# Designing a minibinder against a Nocardia C40 peptidase

A tyrosine sits on one strand of a C40 family peptidase from Nocardia, offering a flat ring to pack against and a hydroxyl for hydrogen bonds. Helices and loops complete the site around it.

The target, possibly one domain of the protein: TNKVEKKAIVGKVREDNVAMAELRPQPKTKAGQQKVHQILTAALQKAHAIVSGGQAKSSDMAGAINRLTKQYLYNIAGRNYTPPTTGGAGAGATGAAAKAIQVALAQLGDPYVWGAEGPNAFDCSGLMQYAAAAAGVRIPRVAADQYRTLPKVNPRDIKPGDLIFPSSSFKGANNPGHVIMYIGNGMCVEAPRTGGHVQYRKLPDSYAAARWA

The starting binder, 67 residues with two helices: DIPFIIHLIKYFKRELRIIELDIRIIKKNFGKEELGKEILKQLKEDKKEVKDNIEFLEKKLKRLLNQ

Predicted complex (target, then binder):
């Protein structure tokens, strides 16, 4: 009953903690970070399933785990998040740029998955490519190639739809590791990192820009 | 622009409430675990970023309303 349910939850958490310990030698690589996120998500989902199965018997702890798991899935996986209607997003954008902004914003809440290209999960440059493709424009798959091949825009002259490459993401003069889309009013949309989801974010203080539309 | 900025403020305020709840739950239930400590570190960084976004947008809204 309650004792058995508590033991099962504790056992599951310990099992997942052992799996995390086995990954600790790799946490600095993208593959290692992605695996850590997947394990944490799975552990929370499994804890939620155990607690939900005994919900009528739940203690304060079981109730808290249930709420946390639902909110974590909402926050990380994005499947239960419904973004509000944004009539003002991308004001001043026309044609392909406006379409791409609309498509990117339709993905708010979708999980970040390294290497993903849509329609239900994205990495940073995959989201840009997906949005541009919906507007009929092909752009390169990876952020560095998007930067290298697309016409550069003076940061002072950016417009909604432009691709933004945060200066902090550069690993060399022409090698940005991250890309986000400007949507106006000092704001951007991005697929940010493992453990995150497609989200709004503030325009970074320092960045390079490119225009694809 | 003003309706979009108001929308964004509401969006980030909702995100903030969720992050604050997540912090409380993780701290109470997993705060002594190394995994829980790693999650809390990320959540606190996310909280700061969301708070900064709200401040930025509220300043922008104030300027637009004063025109």
């Amino acid at each position: 009953t309650n004792k058995v349910e508590k033991k099962a939850i504790v056992g599951k958490v310990r099992e997942d903690n052992v799996a995390m310990a086995e990954l600790r030698p790799q946490p600095k690589t993208k593959a290692g970070q992605q695996k850590v996120h997947q394990i944490l998500t799975a552990a929370l989902q499994k804890a939620h399933a155990i607690v939900s199965g005994g919900q009528a018997k739940s203690s304060d702890m079981a109730g808290a785990i249930n709420r946390l798991t639902k909110q974590y899935l909402y926050n990380i996986a994005g499947r239960n998040y419904t973004p509000p209607t944004t009539g003002g997003a991308g004001a001043g954008a026309t044609g392909a740029a406006a379409k791409a902004i609309q498509v990117a914003l339709a993905q708010l809440g979708d999980p970040y998955v390294w290497g993903a290209e849509g329609p239900n999960a994205f990495d940073c440059s995959g989201l840009m490519q997906y949005a541009a493709a919906a507007a009929g424009v092909r752009i390169p798959r990876v952020a560095a190639d998007q930067y290298r091949t697309l016409p550069k825009v003076n940061p002072r002259d950016i417009k909604p739809g432009d691709l933004i490459f945060p200066s902090s993401s550069f690993k060399g003069a022409n090698n940005p590791g991250h890309v986000i889309m400007y949507i106006g009013n000092g704001m951007c949309v991005e697929a940010p990192r493992t453990g995150g989801h497609v989200q709004y974010r503030k325009l970074p203080d320092s960045y390079a820009a490119a225009r694809w539309a | 622009d003003i309706p979009f900025i108001i929308h964004l403020i509401k969006y980030f305020k909702r995100e903030l409430r969720i992050i604050e709840l997540d912090i409380r739950i993780i701290k109470k239930n997993f705060g002594k675990e190394e995994l829980g400590k790693e999650i809390l570190k990320q959540l606190k960084e996310d909280k700061k970023e969301v708070k900064d976004n709200i401040e930025f947008l509220e300043k922008k809204l104030k300027r637009l309303l004063n025109q």

All structures and outcomes here are computed, so every statement about binding reflects a predicted interface and no measurement. Each design is compared with the reference, the best one so far. Target residues are marked as such, and all others are the binder's.

1. What do F4L in helix 1 and F56M and K60Y in helix 2 do? The starting binder has no reliable placement, so its contacts are unknown. Result: The design ranks lower. It too is placed uncertainly, leaving no structural explanation.

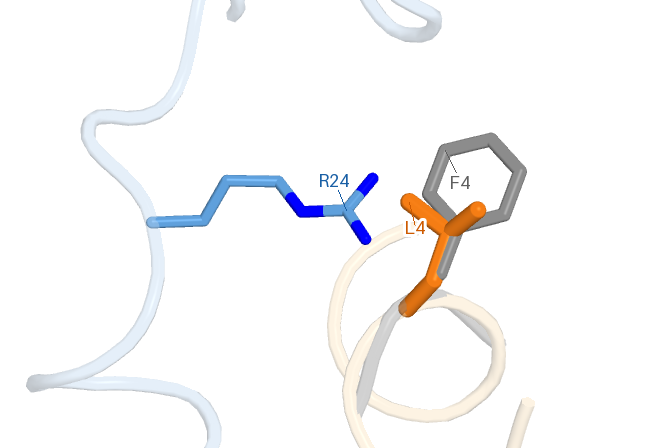
F4L near target R24, with the old side chain gray, the new one orange and target residues blue. The close-ups each come from a single predicted structure, whose polar contacts are dashed; some don't hold up in repeat predictions, and the text doesn't count them.

2. How do Y11R, F12I and L21F fare? They remove two rings from helix 1 and add another, at positions with no established contacts. Result: Binding is less likely, by the model. The pose remains unresolved, and the starting sequence stays the reference.

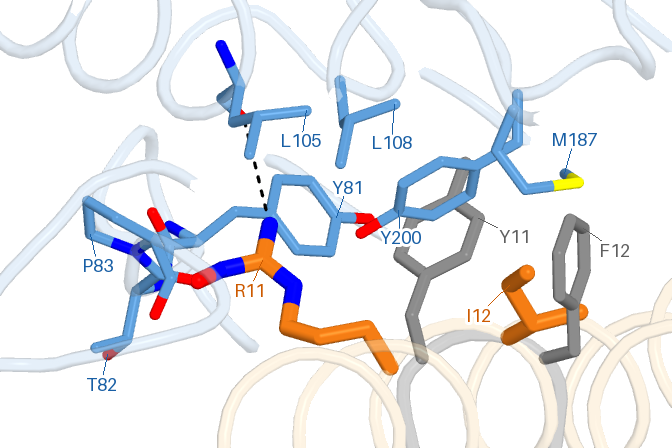
Y11R and F12I with target Y81, M187 and Y200.

3. What about I25W alone? This helix 1 isoleucine has no known partner. Result: The modelled interaction gets stronger, and W25 is carried forward. The binder now has a credible pose, with the tryptophan packing against target H37 and L40 and hydrogen bonding to that histidine. Its broad ring and NH plausibly supply an anchor that isoleucine cannot.

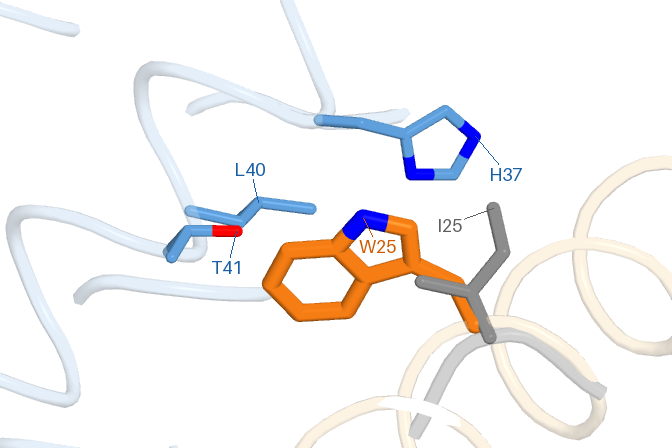
I25W with target H37, L40 and T41.

4. What happens with H7F? In helix 1, H7 lies against target P84 and Y200 and hydrogen bonds to the tyrosine. Result: The substitution is predicted to diminish binding. The pose becomes uncertain, perhaps because a purely nonpolar ring suits this spot poorly.

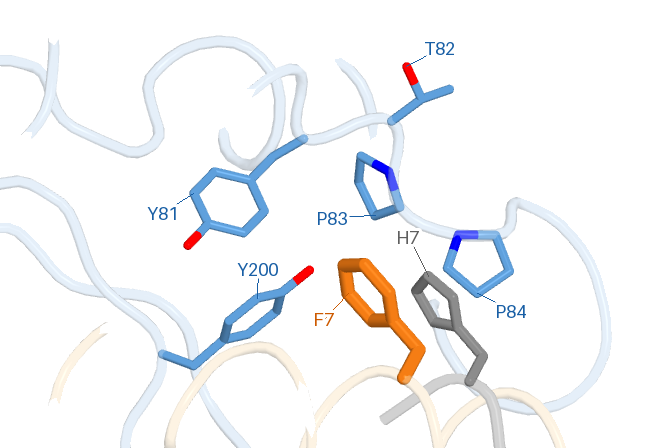
H7F with target Y81, P84 and Y200.

5. How does helix 2 respond to E38D, E49Y and F56Y? Neither glutamate has a lasting contact, while F56 rests on target K202. Result: This design is expected to be a weaker binder. It cannot be placed reliably, and the three effects cannot be separated.

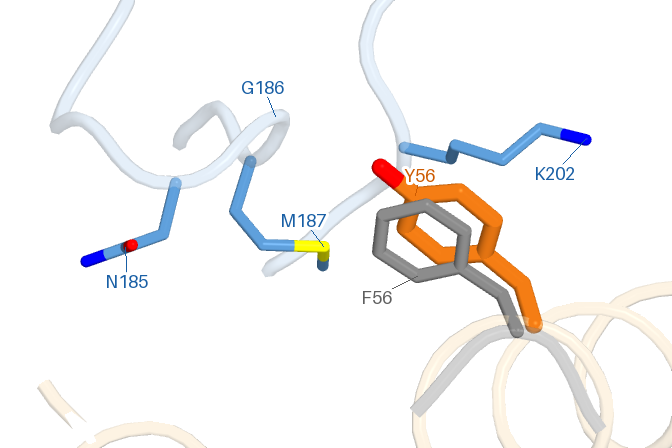
F56Y with target M187 and K202.

6. What follows from D46L and K60Y, both in helix 2? D46 only grazes target R193, and K60 leans on target N185. Result: The design ranks far lower and has no dependable pose. Losing a negative charge near an arginine may matter, though Y60 could also be responsible.

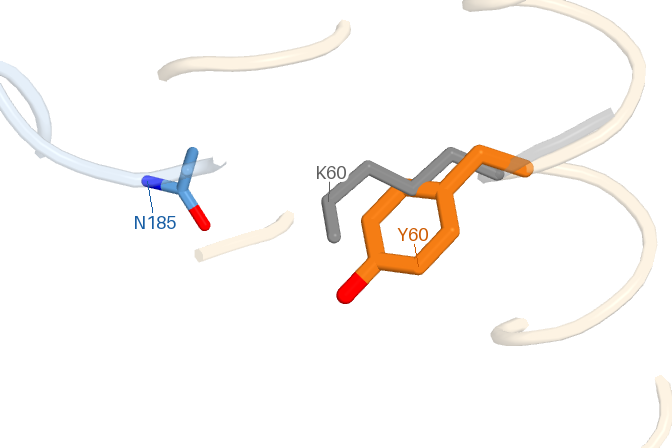
K60Y with target N185.

7. What do D1E and E15I change? The terminal D1 hydrogen bonds to target N185, and E15 in helix 1 to target Y81. Result: The modelled interaction gets much weaker, with no clear placement. Isoleucine cannot replace the glutamate's hydrogen bond, which is one possible cause.

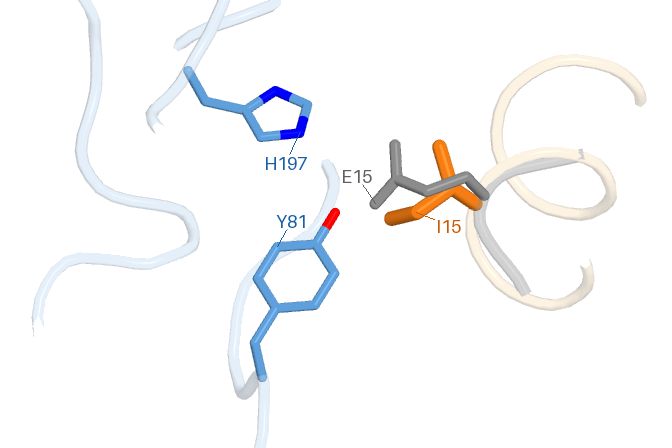
E15I with target Y81 and H197.

8. How do D22Y and E33D compare? D22 in helix 1 has no regular partner, and E33 in the connecting loop just brushes target H48. Result: The pair is predicted to boost binding and joins the reference. Y22 packs against target L40 and T69, while D33 stays marginal. L35 and E38 gain contacts with target S58 and S59, respectively, though E15 loses its hydrogen bond. The added aromatic surface seems the likelier contributor, but it is not tested alone.

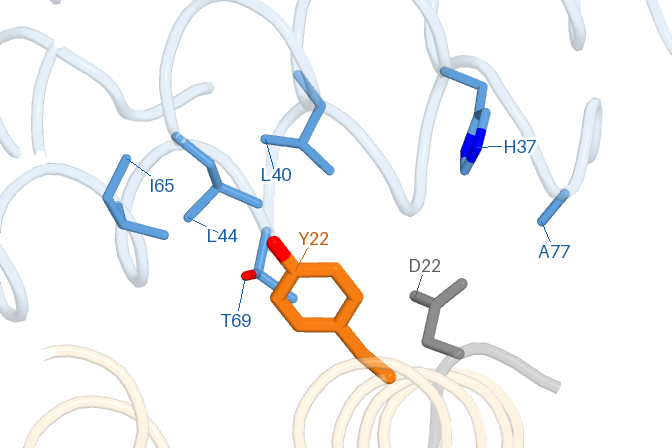
D22Y with target L40, L44 and T69.

9. What does L8W do? The helix 1 leucine nestles against target M187 and Y200. Result: The design is far less likely to bind, by the model. No trustworthy pose remains, suggesting that tryptophan is too bulky for a space leucine already fills.

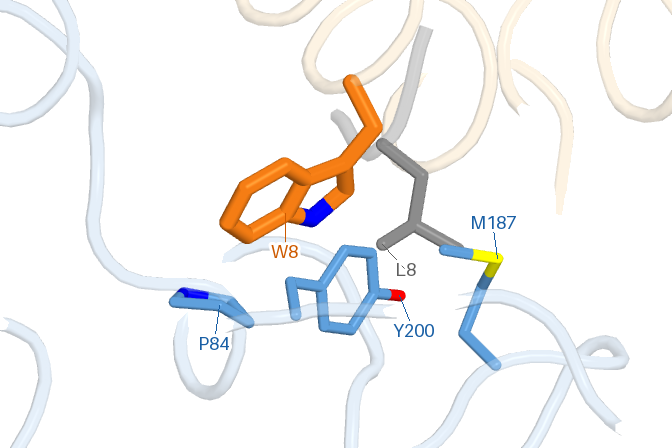
L8W with target P84, M187 and Y200.

10. What if H7F comes with F30S and L57N? H7 now touches target Y81, P83, P84 and Y200, keeping its hydrogen bond. The loop's F30 contacts target L44, and L57 in helix 2 contacts target M187. Result: The combination ranks far lower. Without a reliable pose, the loss cannot be traced to one substitution.

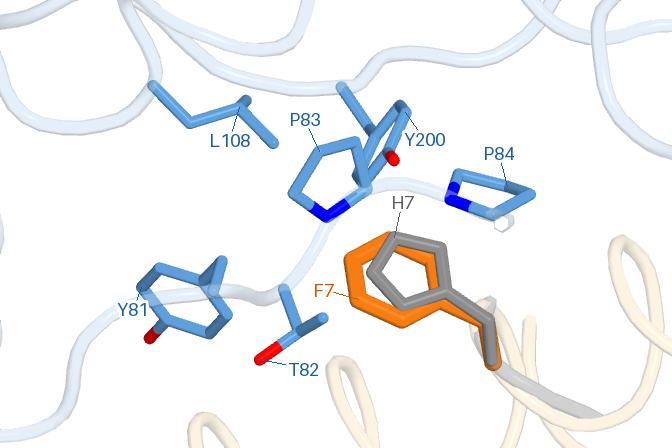
H7F with target Y81, P83, P84 and Y200.

11. How does H7F behave alone in this reference? The histidine has those same four partners. Result: The modelled interaction gets weaker. F7 keeps target Y81, P83 and P84 but loses both packing and hydrogen bonding with target Y200, and F4 slips off target P84. The nonpolar ring apparently fits less well and disturbs its neighbor.

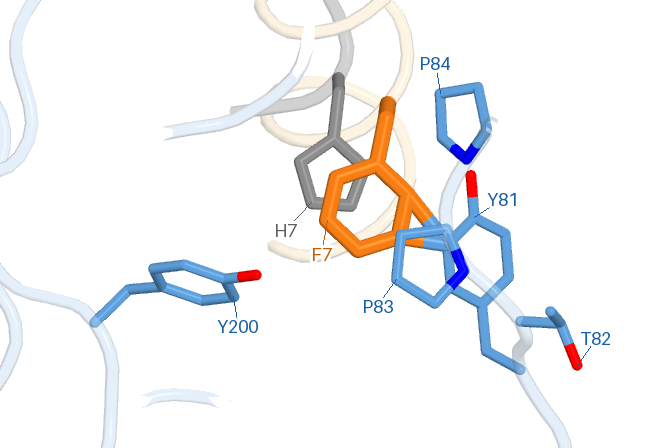
H7F beside target P83, P84 and Y200.

12. What about F30S and L57N with K51L? F30 and L57 touch target L44 and M187, respectively, while K51 in helix 2 has no steady partner. Result: The design is more likely to bind, by the model, and all three are kept. S30 hydrogen bonds to target H48, N57 hardly reaches target M187, and L51 makes no lasting contact. F56 gains packing on target M187, and E15 on target Y74. Credit is shared, but the contrast with design 10 suggests that F7 was a liability there.

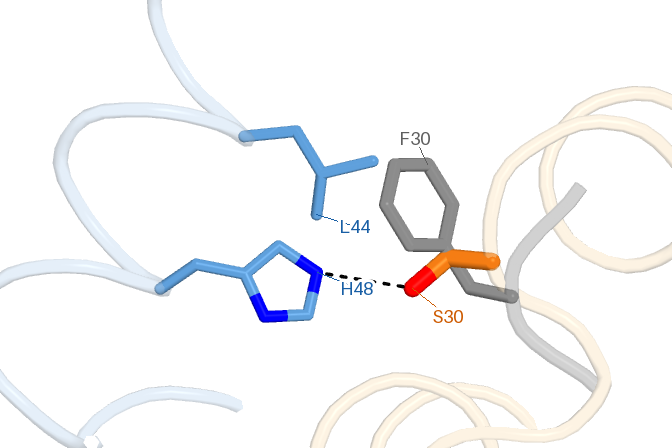
F30S with target L44 and H48.

13. What comes of R14M and E38D? R14 in helix 1 hydrogen bonds to the backbone of target Y74, A77 and G78 and lies against target N80 and Y81. E38 touches target S58, S59 and A62. Result: A weaker binder is expected. D38 gains hydrogen bonds to both serines, but M14 only packs, against target Y74 and Y81. Losing arginine's backbone bonds may outweigh that gain.

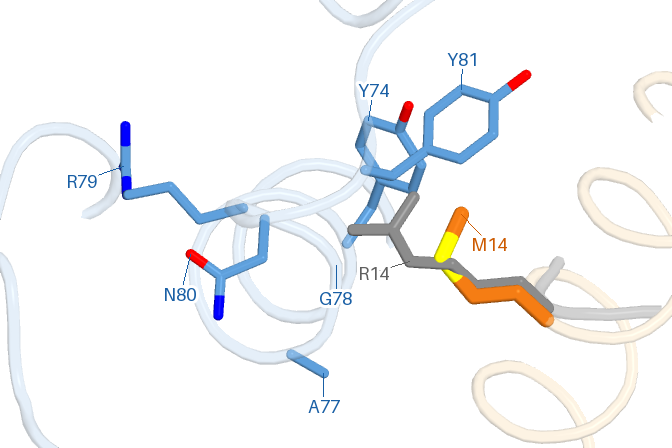
R14M with target Y74, A77, G78 and Y81.

14. What does I39E do in helix 2? I39 packs against target A62 and I65, and its backbone hydrogen bonds to target N66. Result: The design ranks higher and becomes the reference. E39 forms a salt bridge with target K70, and the binder shifts. E15 now hydrogen bonds to target H197 and W25 meets target N66, while R14 releases target G78. Both the charge pairing and the new position may contribute.

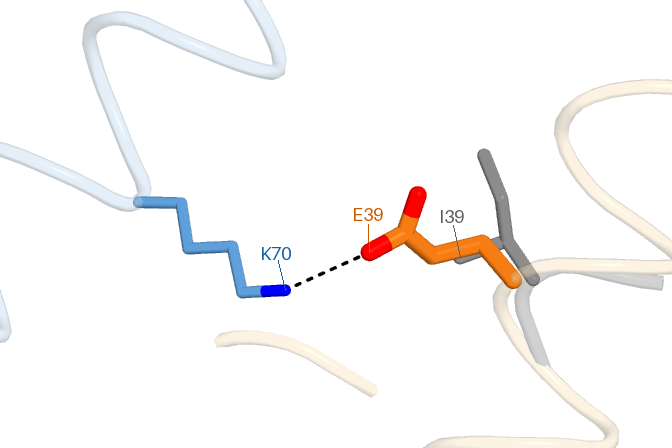
I39E with target K70.

15. How do F4Y, F12Y and D46N fare? In helix 1, F4 touches target G88, A89 and Y200, and F12 touches target M187 and Y200. D46 forms a salt bridge with target R193. Result: The set is predicted to diminish binding sharply. Y4 loses target Y200, Y12 and N46 have no lasting contacts, and L8 and F56 leave target M187. Hydroxyls added to a nonpolar patch and the lost charge are both plausible causes.

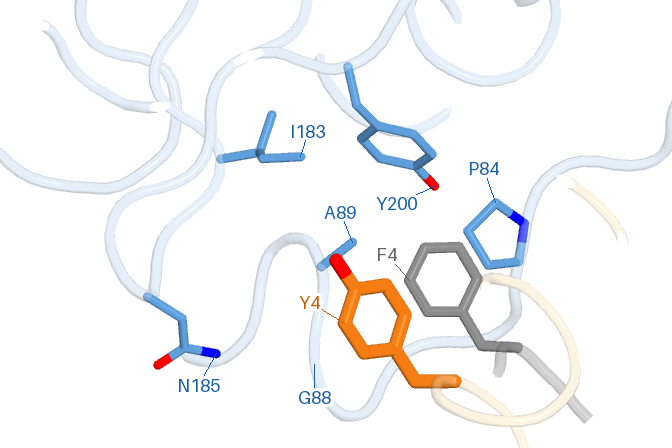
F4Y with target G88, A89 and Y200.

16. What happens with H7Q, E20K and L35T? H7 contacts target P84 and Y200, hydrogen bonding to the latter. E20 in helix 1 and L35 in helix 2 have no steady partners. Result: The modelled interaction gets stronger, and all three are carried forward. Q7 touches only target P84, K20 stays free, and T35 hydrogen bonds to the backbone of target S59. F4 regains target P84, E15 hydrogen bonds to target Y74, and E49 pairs with target R193. No single substitution can be credited, but the histidine's hydrogen bond is evidently dispensable here.

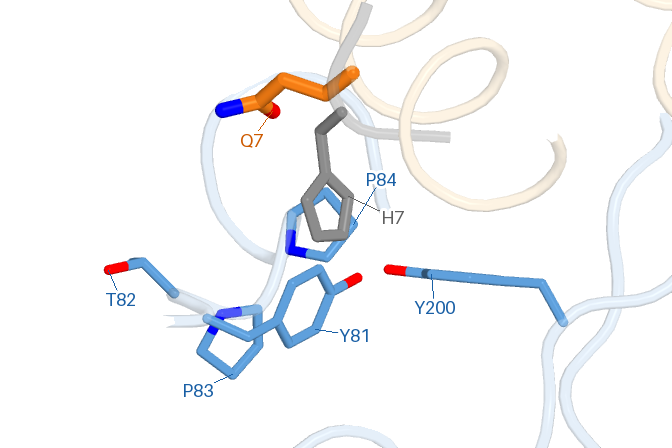
H7Q with target P84 and Y200.

17. What does D46Q change? D46 now forms salt bridges with both target K70 and R193. Result: Binding is less likely, by the model. Q46 retains only a hydrogen bond to the lysine. Charge seems to matter between these two basic residues, consistent with the designs containing leucine or asparagine here.

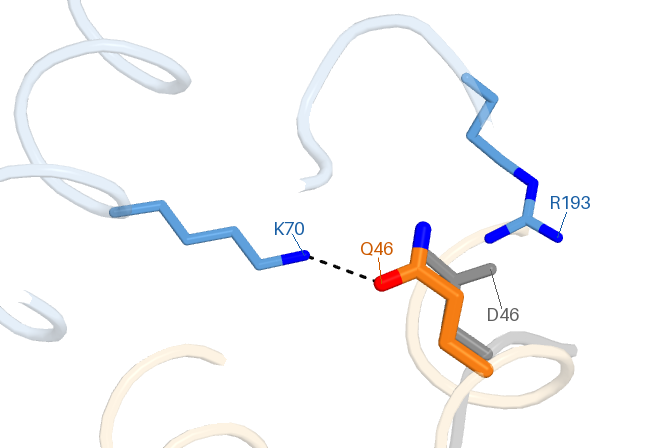
D46Q with target K70 and R193.

18. How does K28R compare? This helix 1 lysine has no persistent target contact. Result: The ranking is essentially unchanged, and the reference stays. Arginine also finds no partner, which probably explains the indifference.

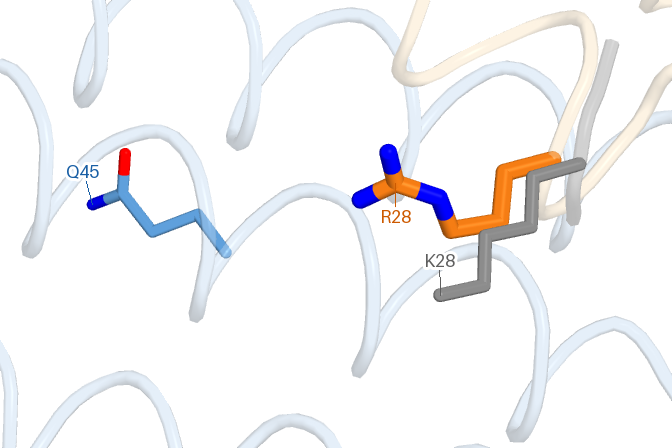
K28R near target Q45.

The best overall is design 16, which ranks far above the start and has a confidently predicted interface: DIPFIIQLIKYFKRELRIIKLYIRWIKKNSGKDETGKEELKQLKEDKKEVLDNIEFNEKKLKRLLNQ

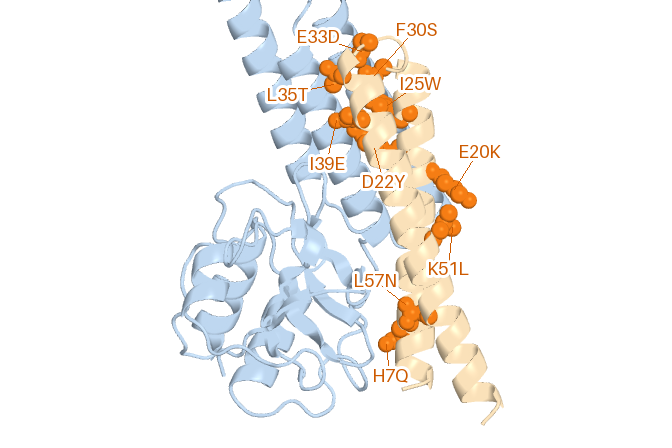
The final complex, with the target pale blue, the binder pale orange and side chains that differ from the start as orange spheres.

The predictions favor a nonpolar cluster around target Y200 and M187, made by F4, L8, F12 and F56. Y11 adds packing and a hydrogen bond to the backbone of target Y200. Nearby, they favor polar glutamine or histidine at position 7, with R14 against target Y81 and E15 hydrogen bonding to target Y74 and H197.

Further along helix 1, large aromatics are preferred. In the final pose, Y22 lies on target N66 and K70, and W25 spans target Q45, H48, N66 and T69. Small hydroxyl side chains fit around the loop, where S30 bonds to target N66 and T35 to the backbone of target S59.

On helix 2, the predictions favor acids. D46 bridges target K70 and R193, and E49 pairs with that arginine despite lying near target E190. Glutamate is also preferred at 39, although its salt bridge does not persist in the final model.

The clearest things to avoid, by the model, are tryptophan at 8, phenylalanine at 7 and loss of the charge at 46. Tyrosines at 4 and 12 and nonpolar residues at 14 or 15 also look unfavorable, though they appear only alongside other substitutions.